# Side-chain swaps in a minibinder against an ArsR family regulator

The target is a DNA-binding transcriptional regulator of the ArsR family, from Bacteroidota.

Target sequence: MNPKKAEKIAKALADPNRLLILQEIKKQDDCLYCVDIMDIIDLKQPSICHHIKQLTDNDLILAEKEGRNLKYRLNDVVLNEFIDFLEGLKKEEPGARSQEPGVKNLSSGARSQNLVVSSQ

Starting binder: QSPREEREELEEFHGLYLVEMLRRMGMQAARQGDREDVREAIEELRYIARETGSPRVRRRARAVIRRLRQ

Backbone model:
Amino acid sequence: MNPKKAEKIAKALADPNRLLILQEIKKQDDCLYCVDIMDIIDLKQPSICHHIKQLTDNDLILAEKEGRNLKYRLNDVVLNEFIDFLEGLKKEEPGARSQEPGVKNLSSGARSQNLVVSSQ
Amino acid sequence: QSPREEREELEEFHGLYLVEMLRRMGMQAARQGDREDVREAIEELRYIARETGSPRVRRRARAVIRRLRQ
Repeated sequence: MNPKKAEKIAKALADPNRLLILQEIKKQDDCLYCVDIMDIIDLKQPSICHHIKQLTDNDLILAEKEGRNLKYRLNDVVLNEFIDFLEGLKKEEPGARSQEPGVKNLSSGARSQNLVVSSQ
Repeated sequence: QSPREEREELEEFHGLYLVEMLRRMGMQAARQGDREDVREAIEELRYIARETGSPRVRRRARAVIRRLRQ
């Protein structure tokens, strides 16, 4: 993800109501109906449509038609791209985060010595 | 149907859905005398009309704006 796209994503995430919408879609197992958003955020205010458009325009959520209704799910592709961008900025944590292709790790802690942990 | 046509149909359906939600909110706010919420509904409808690629969504958003301004 280039920094210009990352800026757009960061701006879209920089609002508590939009973060609550994202959290609720996750909580509802990737299926949140458009009409239910108004009840969750306690926004019967017209601005909820703006929040939905900001999320869909930046591909953070994906709309799907179901009959005459709309439902939303998170877009894991865009979320993972942004997460990867942020992870590229941070310091490596010792032993914590190998990206898991497979194996490895057991324990680089003090407990066992030296096992091979294979995590990198 | 081409993937582009399917995307355009979904975008239009989504826009019409949001415009109808804003129409209901704005009309309710007008009945309650809540001028701030009516103004906010109009501003959100203007946003949709500006950003939509669907002429039908744009026309409907503009029609709702005219009704709310009465």

All structures and binding effects described here are computed predictions, and none has been measured.

## F13H

Predicted binding is weaker with F13H than for the starting design, which remains the parent. Phe13, on the binder's first helix, rests against the target's Lys65, Arg68 and Leu70. The mutant cannot be placed reliably, but a smaller, more polar ring probably covers the leucine and the aliphatic stems of the basic residues less well.

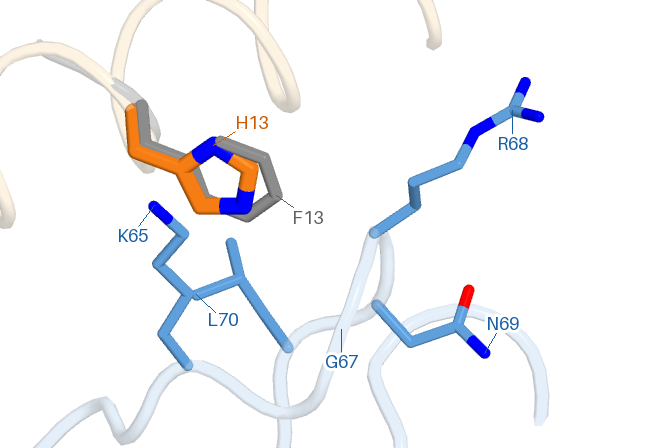
F13H near target Lys65, Arg68 and Leu70, with the old side chain gray, the new one orange and target residues blue. Only one of the repeated predictions is pictured each time, with dashes for its possible hydrogen bonds; the text counts only contacts that most of the models share.

## Y17F/L22K

The Y17F/L22K mutant has much weaker predicted binding. In the parent, Tyr17 meets target Cys34, Asn69 and Leu70, while Leu22 covers target Pro46 and Cys49. No dependable complex emerges after the swaps. Putting a charge on that nonpolar patch looks costly, though its effect cannot be separated from losing the tyrosine hydroxyl.

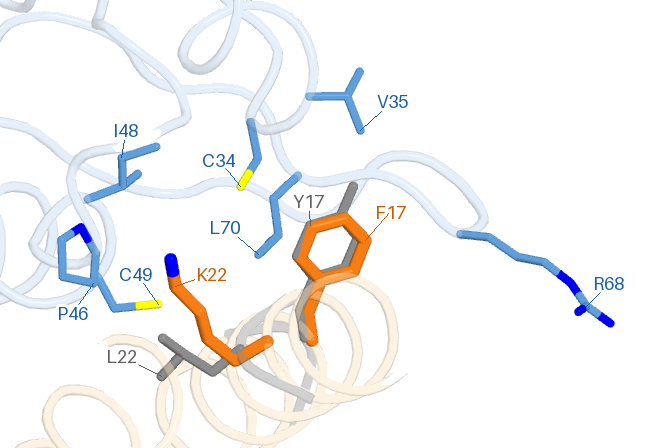
Y17F/L22K with target Cys34, Pro46, Cys49 and Leu70.

## A41Q

A41Q weakens predicted binding sharply. Ala41, on the binder's second helix, sits directly against target Pro46. The glutamine's placement is uncertain, but the likely problem is space: where a methyl group already reaches the target, a longer polar side chain could hold the surfaces apart.

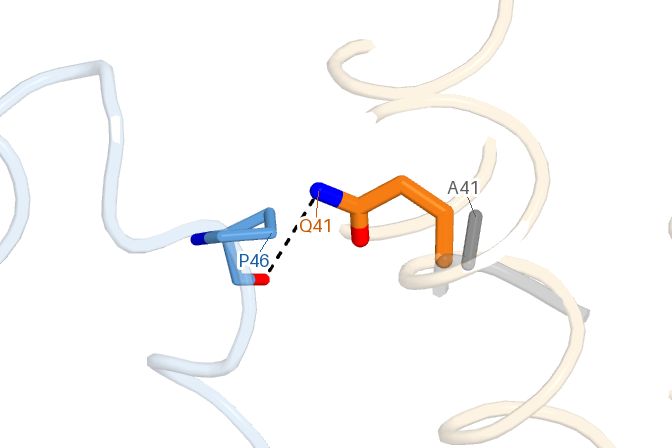
A41Q beside target Pro46.

## M25L/E40L/T52S

With M25L/E40L/T52S, predicted binding is about the same, so the parent stays. Leu25 keeps methionine's contacts with target Met38 and Gln45. Leu40 touches target Pro46, as the glutamate does, and also Lys44. Binder loop position 52 has no lasting contact either way. Elsewhere, binder Asp37 gains a salt bridge to target Lys44 and binder Leu18 leaves target Lys53, so gains and losses may cancel.

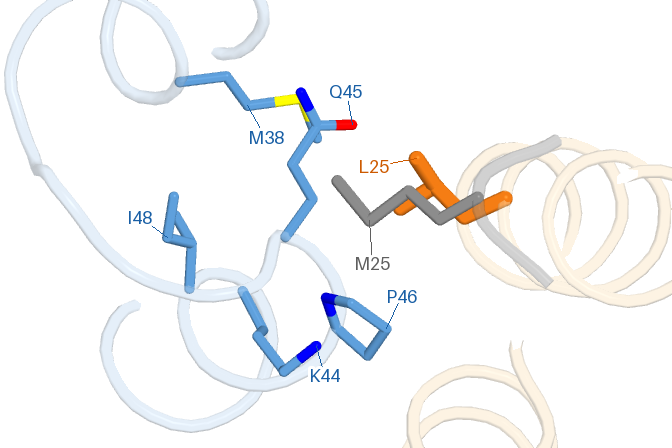
The M25L swap among target Met38, Lys44 and Gln45.

## H14L

Predicted binding is far weaker for H14L. The binder's His14 lies against target Thr56, Leu70 and Tyr72 and hydrogen bonds to that tyrosine. Leucine offers neither the flat ring nor the polar nitrogens, which may be why this mutant has no well-defined binding mode.

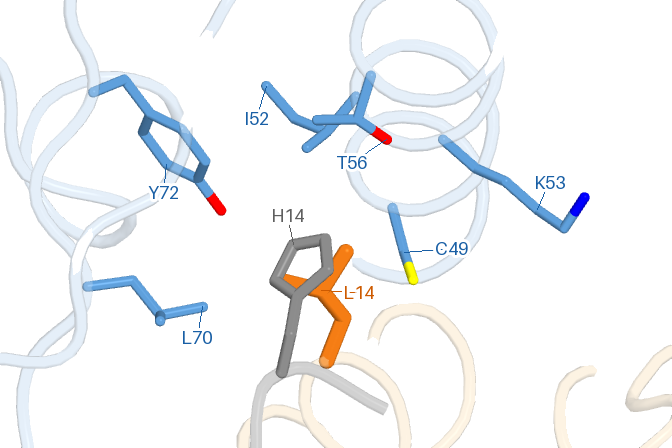
H14L with target Thr56, Leu70 and Tyr72.

## L10E

L10E gives weaker predicted binding. Binder Leu10 only grazes target Ala63 and Lys65, and the mutant's docking is unresolved, so the contacts explain little. A glutamate might seem a good partner for the lysine, but target Glu64 is also nearby and could repel it.

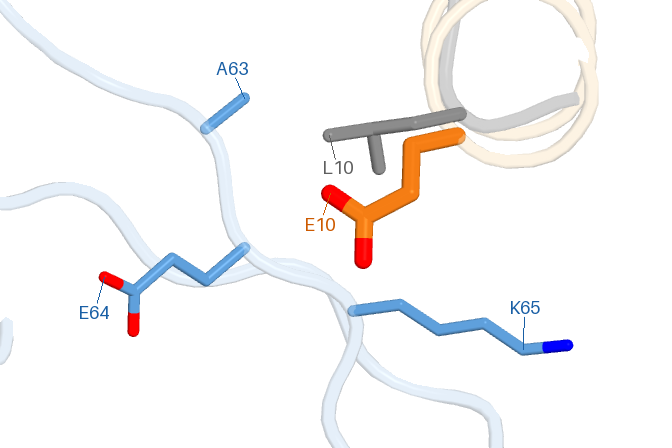
L10E near target Ala63, Glu64 and Lys65.

## Y17H

Y17H makes predicted binding stronger, and this mutant becomes the parent. Tyr17 leans on target Cys34, Asn69 and Leu70, whereas His17 keeps Leu70 and hydrogen bonds to the backbone of target Arg68. Binder Leu10, Met25 and Asp37 also pick up packing against target Ala63, Ile48 and Pro46, respectively. The shorter ring seems to put a polar atom at a useful distance from the target loop, where backbone groups are available for pairing.

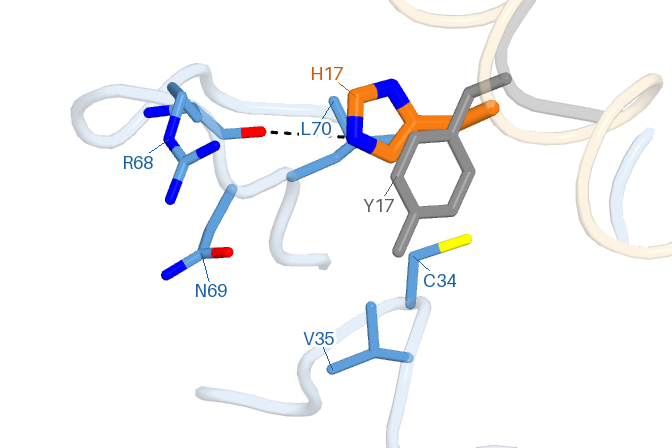
Y17H beside target Cys34, Arg68, Asn69 and Leu70.

## H17Q/L22I/E44R

Against the new parent, H17Q/L22I/E44R shows much weaker predicted binding. It replaces the histidine bonded to target Arg68, the leucine on target Pro46 and Cys49, and the glutamate against target Pro46 and His50. With no trustworthy structure for the mutant, the lost ring, the beta branch and the charge reversal all remain suspects.

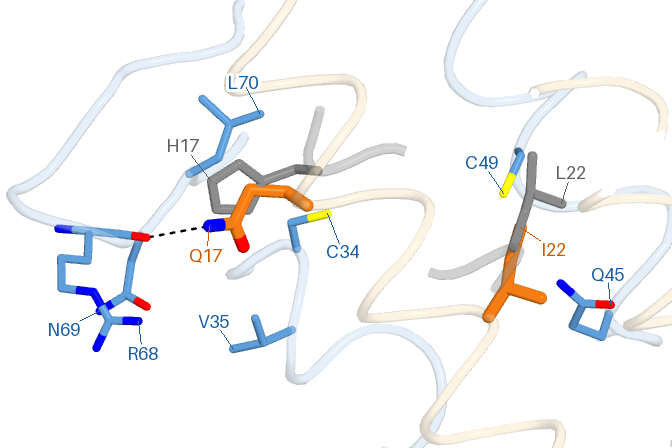
The H17Q and L22I swaps with target Cys49, Arg68 and Leu70.

## L22W

On its own, L22W leaves predicted binding far weaker. Binder Leu22 fits against Pro46 and Cys49 at the start of a target helix. The mutant finds no convincing fit, which suggests that a rigid indole is too bulky for this spot.

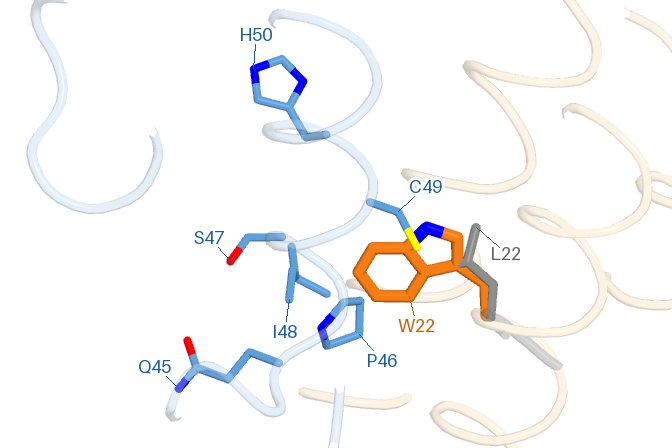
L22W laid onto the parent's pose, near target Pro46, Ile48 and Cys49.

## L22M/D37N

Predicted binding is stronger for L22M/D37N, and both swaps carry forward. Met22 keeps leucine's contact with target Cys49 and trades Pro46 for Ile48, while Asn37 gives up aspartate's contact with target Pro46. Binder Glu44 gains a hydrogen bond to the target's Cys49 backbone, and binder Met21 shifts from target Cys49 to Ile48, although some packing is lost elsewhere. A flexible methionine may let the helices settle differently, but neither swap is tested alone.

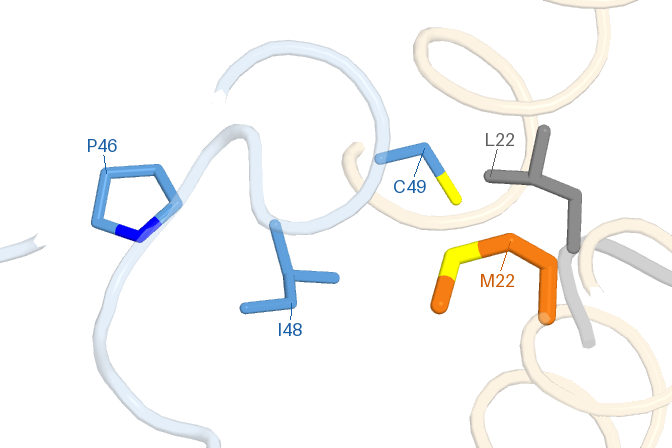
The L22M swap against target Pro46, Ile48 and Cys49.

## M25L

As a single swap, M25L weakens predicted binding. Either side chain touches target Met38, so the direct contact does not explain the difference. Binder His14 and Met21 gain some packing, but binder Glu44 loses its hydrogen bond to the target's Cys49 backbone, a possible indirect cost.

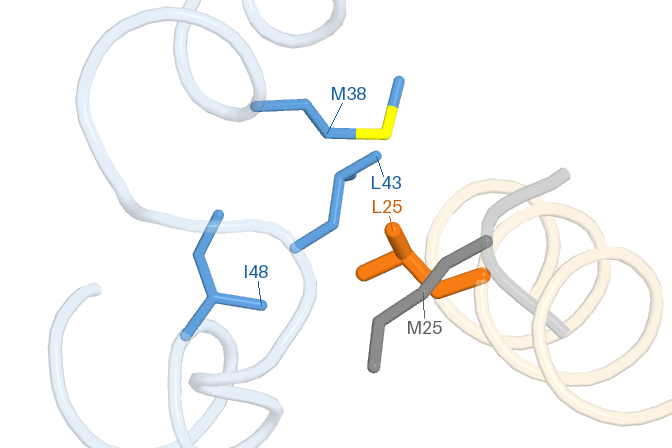
M25L with target Met38, Leu43 and Ile48.

## L18F

Much weaker predicted binding follows from L18F. Leu18 lies in the middle of the first helix's binding face, against target Cys49. The mutant's orientation is unclear, but a broad, stiff aromatic ring plausibly crowds a site that accommodates an aliphatic chain.

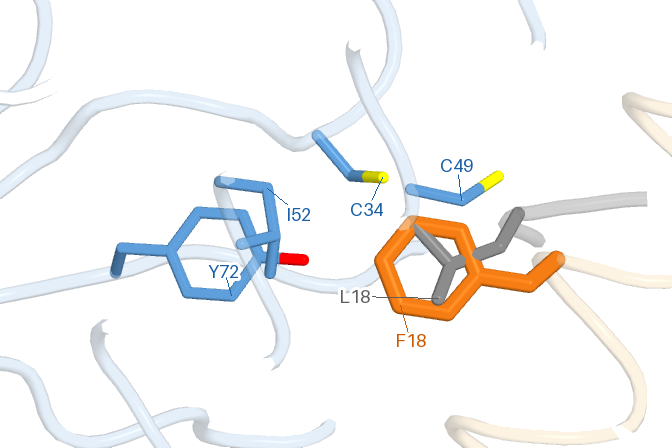
L18F among target Cys34, Cys49, Ile52 and Tyr72.

## E44D/I48Y

For E44D/I48Y, predicted binding is far weaker. The parent's Glu44 hydrogen bonds to the backbone of target Ile48 and Cys49, in the first turn of a helix, where free amide groups suit a carboxylate. The shorter Asp44 only brushes target Pro46. Meanwhile, the binder's own Ile48 touches target Cys49, and its tyrosine replacement lies against target Lys53 instead. Losing the helix cap is an appealing explanation, though the bulkier tyrosine could matter too.

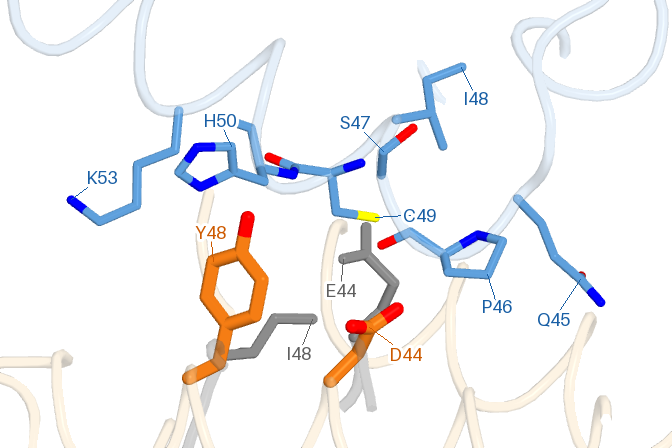
E44D/I48Y with target Pro46, Ile48, Cys49 and Lys53.

## H17M

The H17M mutant is predicted to bind more weakly. His17 hydrogen bonds to the target's Arg68 backbone and contacts its Cys34, Asn69 and Leu70. With Met17 the binder sits differently, and the new side chain meets target Ala63, Leu70 and Tyr72. The histidine's bond probably helps set the binder's position in a way that nonpolar packing does not.

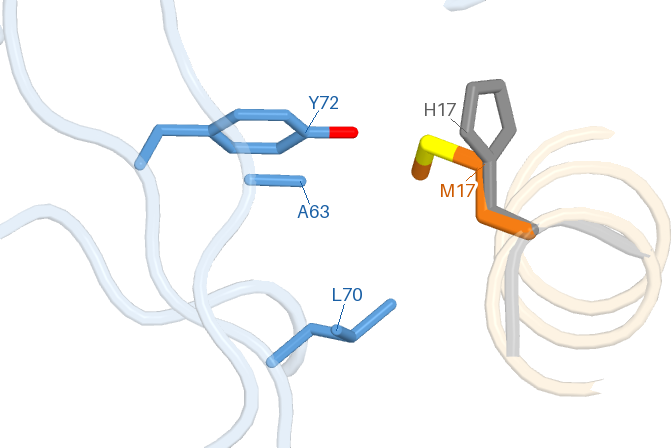
H17M near target Ala63, Leu70 and Tyr72, with the parent laid onto the mutant's pose.

## L18K

Predicted binding becomes much weaker with L18K. The leucine against target Cys49 gives way to a charged side chain, and no reliable arrangement results. Burying lysine here would likely cost it its hydration, and nearby target Lys53 carries the same charge.

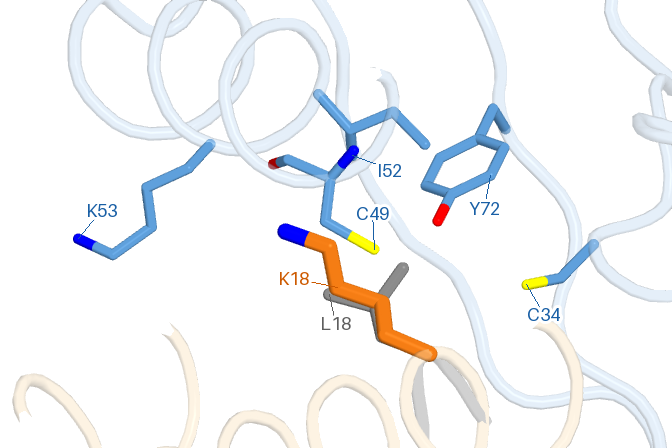
L18K laid onto the parent's pose, with target Cys49, Ile52 and Lys53.

## L18M/Y47E

L18M/Y47E leaves predicted binding essentially unchanged and is not kept. Met18 retains the contact with target Cys49 and adds Ile52. Binder Tyr47 hydrogen bonds to target His50 and rests on both His50 and Lys53, whereas Glu47 hardly reaches that lysine. Binder Met25 gains packing as binder Glu44 loses its bond to target Cys49. The swaps may each be harmless, or they may offset one another.

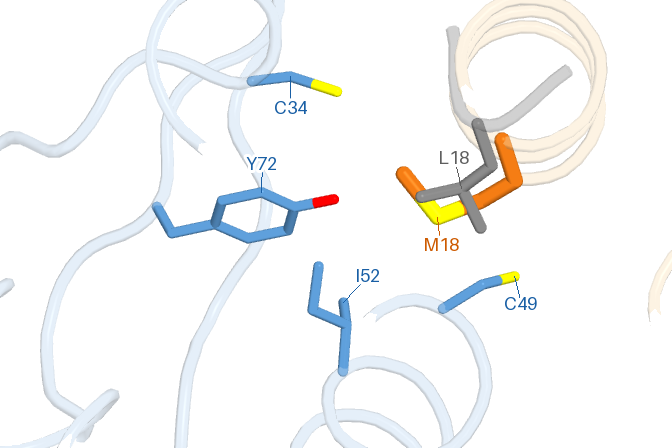
The L18M swap beside target Cys49 and Ile52.

## G15N

With G15N, predicted binding is stronger, and the mutant takes over as parent. Gly15 makes no persistent contact, but Asn15 hydrogen bonds to target Lys53. Binder Leu18 now also touches that lysine, binder His14 regains target Thr56, and binder Asn37 bonds to the backbone of target Lys44. These gains apparently outweigh losses that include the bond from binder Glu44 to target Cys49. Replacing glycine may also steady the helix.

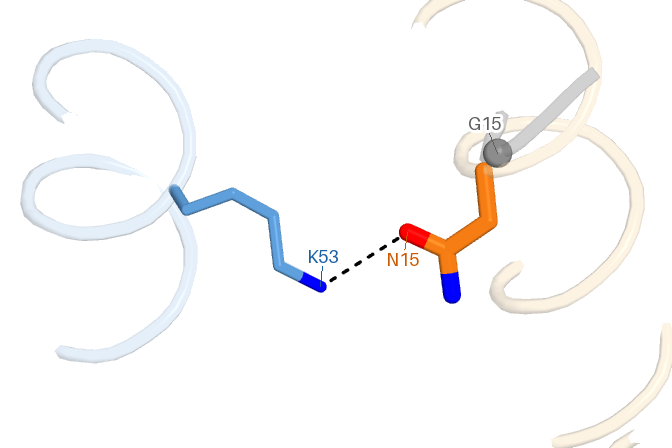
G15N next to target Lys53.

## L10I/M25L/Y47K

L10I/M25L/Y47K strengthens predicted binding, and all three swaps are kept. Ile10 settles onto target Ala63, which Leu10 only skims. Leu25 keeps target Met38 and Gln45, exchanging Pro46 and Ile48 for Lys44. Tyr47 has no consistent contact in this parent, and Lys47 just reaches target His50. Binder Asn37 loses its backbone bond to the target. Firmer packing at position 10 may help, but no swap can claim the gain, and M25L alone weakens predicted binding in an earlier parent.

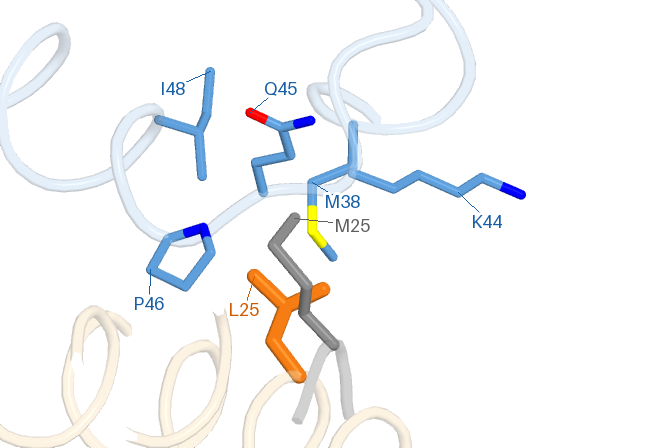
The M25L swap with target Met38, Lys44, Gln45, Pro46 and Ile48.

## The resulting design

The best design is this last mutant, which carries L10I/G15N/Y17H/L22M/M25L/D37N/Y47K. Its predicted binding is far stronger than that of the start, and its interface is modelled with confidence.

Final binder: QSPREEREEIEEFHNLHLVEMMRRLGMQAARQGDRENVREAIEELRKIARETGSPRVRRRARAVIRRLRQ

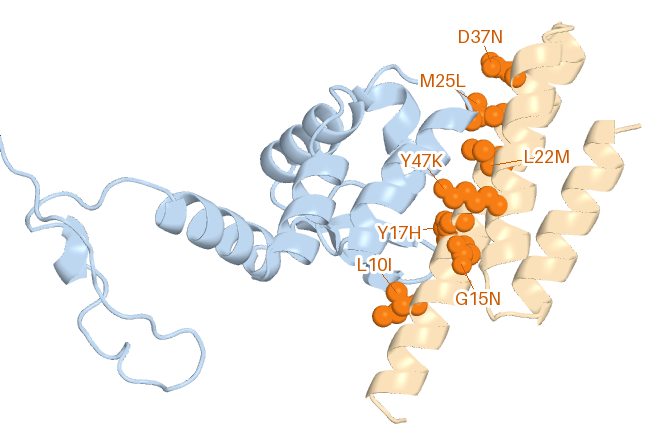
The whole final complex, with the target pale blue, the binder pale orange and side chains that differ from the start as orange spheres.

## What this target wants from a binder

The binder's first helix carries most of the interface. Facing the target's strands and loop around Leu70, the predictions favor phenylalanine at 13 and histidines at 14 and 17, which hydrogen bond to target Tyr72 and the Arg68 backbone, respectively. Asparagine at 15 adds a polar partner for target Lys53.

Along the same helix, the predictions favor medium-sized nonpolar side chains. Binder Ile10 meets target Ala63, while binder Leu18, Met21 and Met22 cover the patch around target Cys49 and Ile52. Position 25 rests on target Met38, and the choice of methionine or leucine there appears to depend on the other swaps.

On the second helix, the favored designs keep a small Ala41 against target Pro46 and Glu44 beside it, although position 44 is only ever changed along with others. Position 47 seems more tolerant.

The predictions argue against aromatic bulk at binder positions 18 and 22, lysine at 18 and possibly 22, glutamate at 10, histidine at 13 and glutamine at 41. They also disfavor trading either hydrogen-bonding histidine for an aliphatic side chain.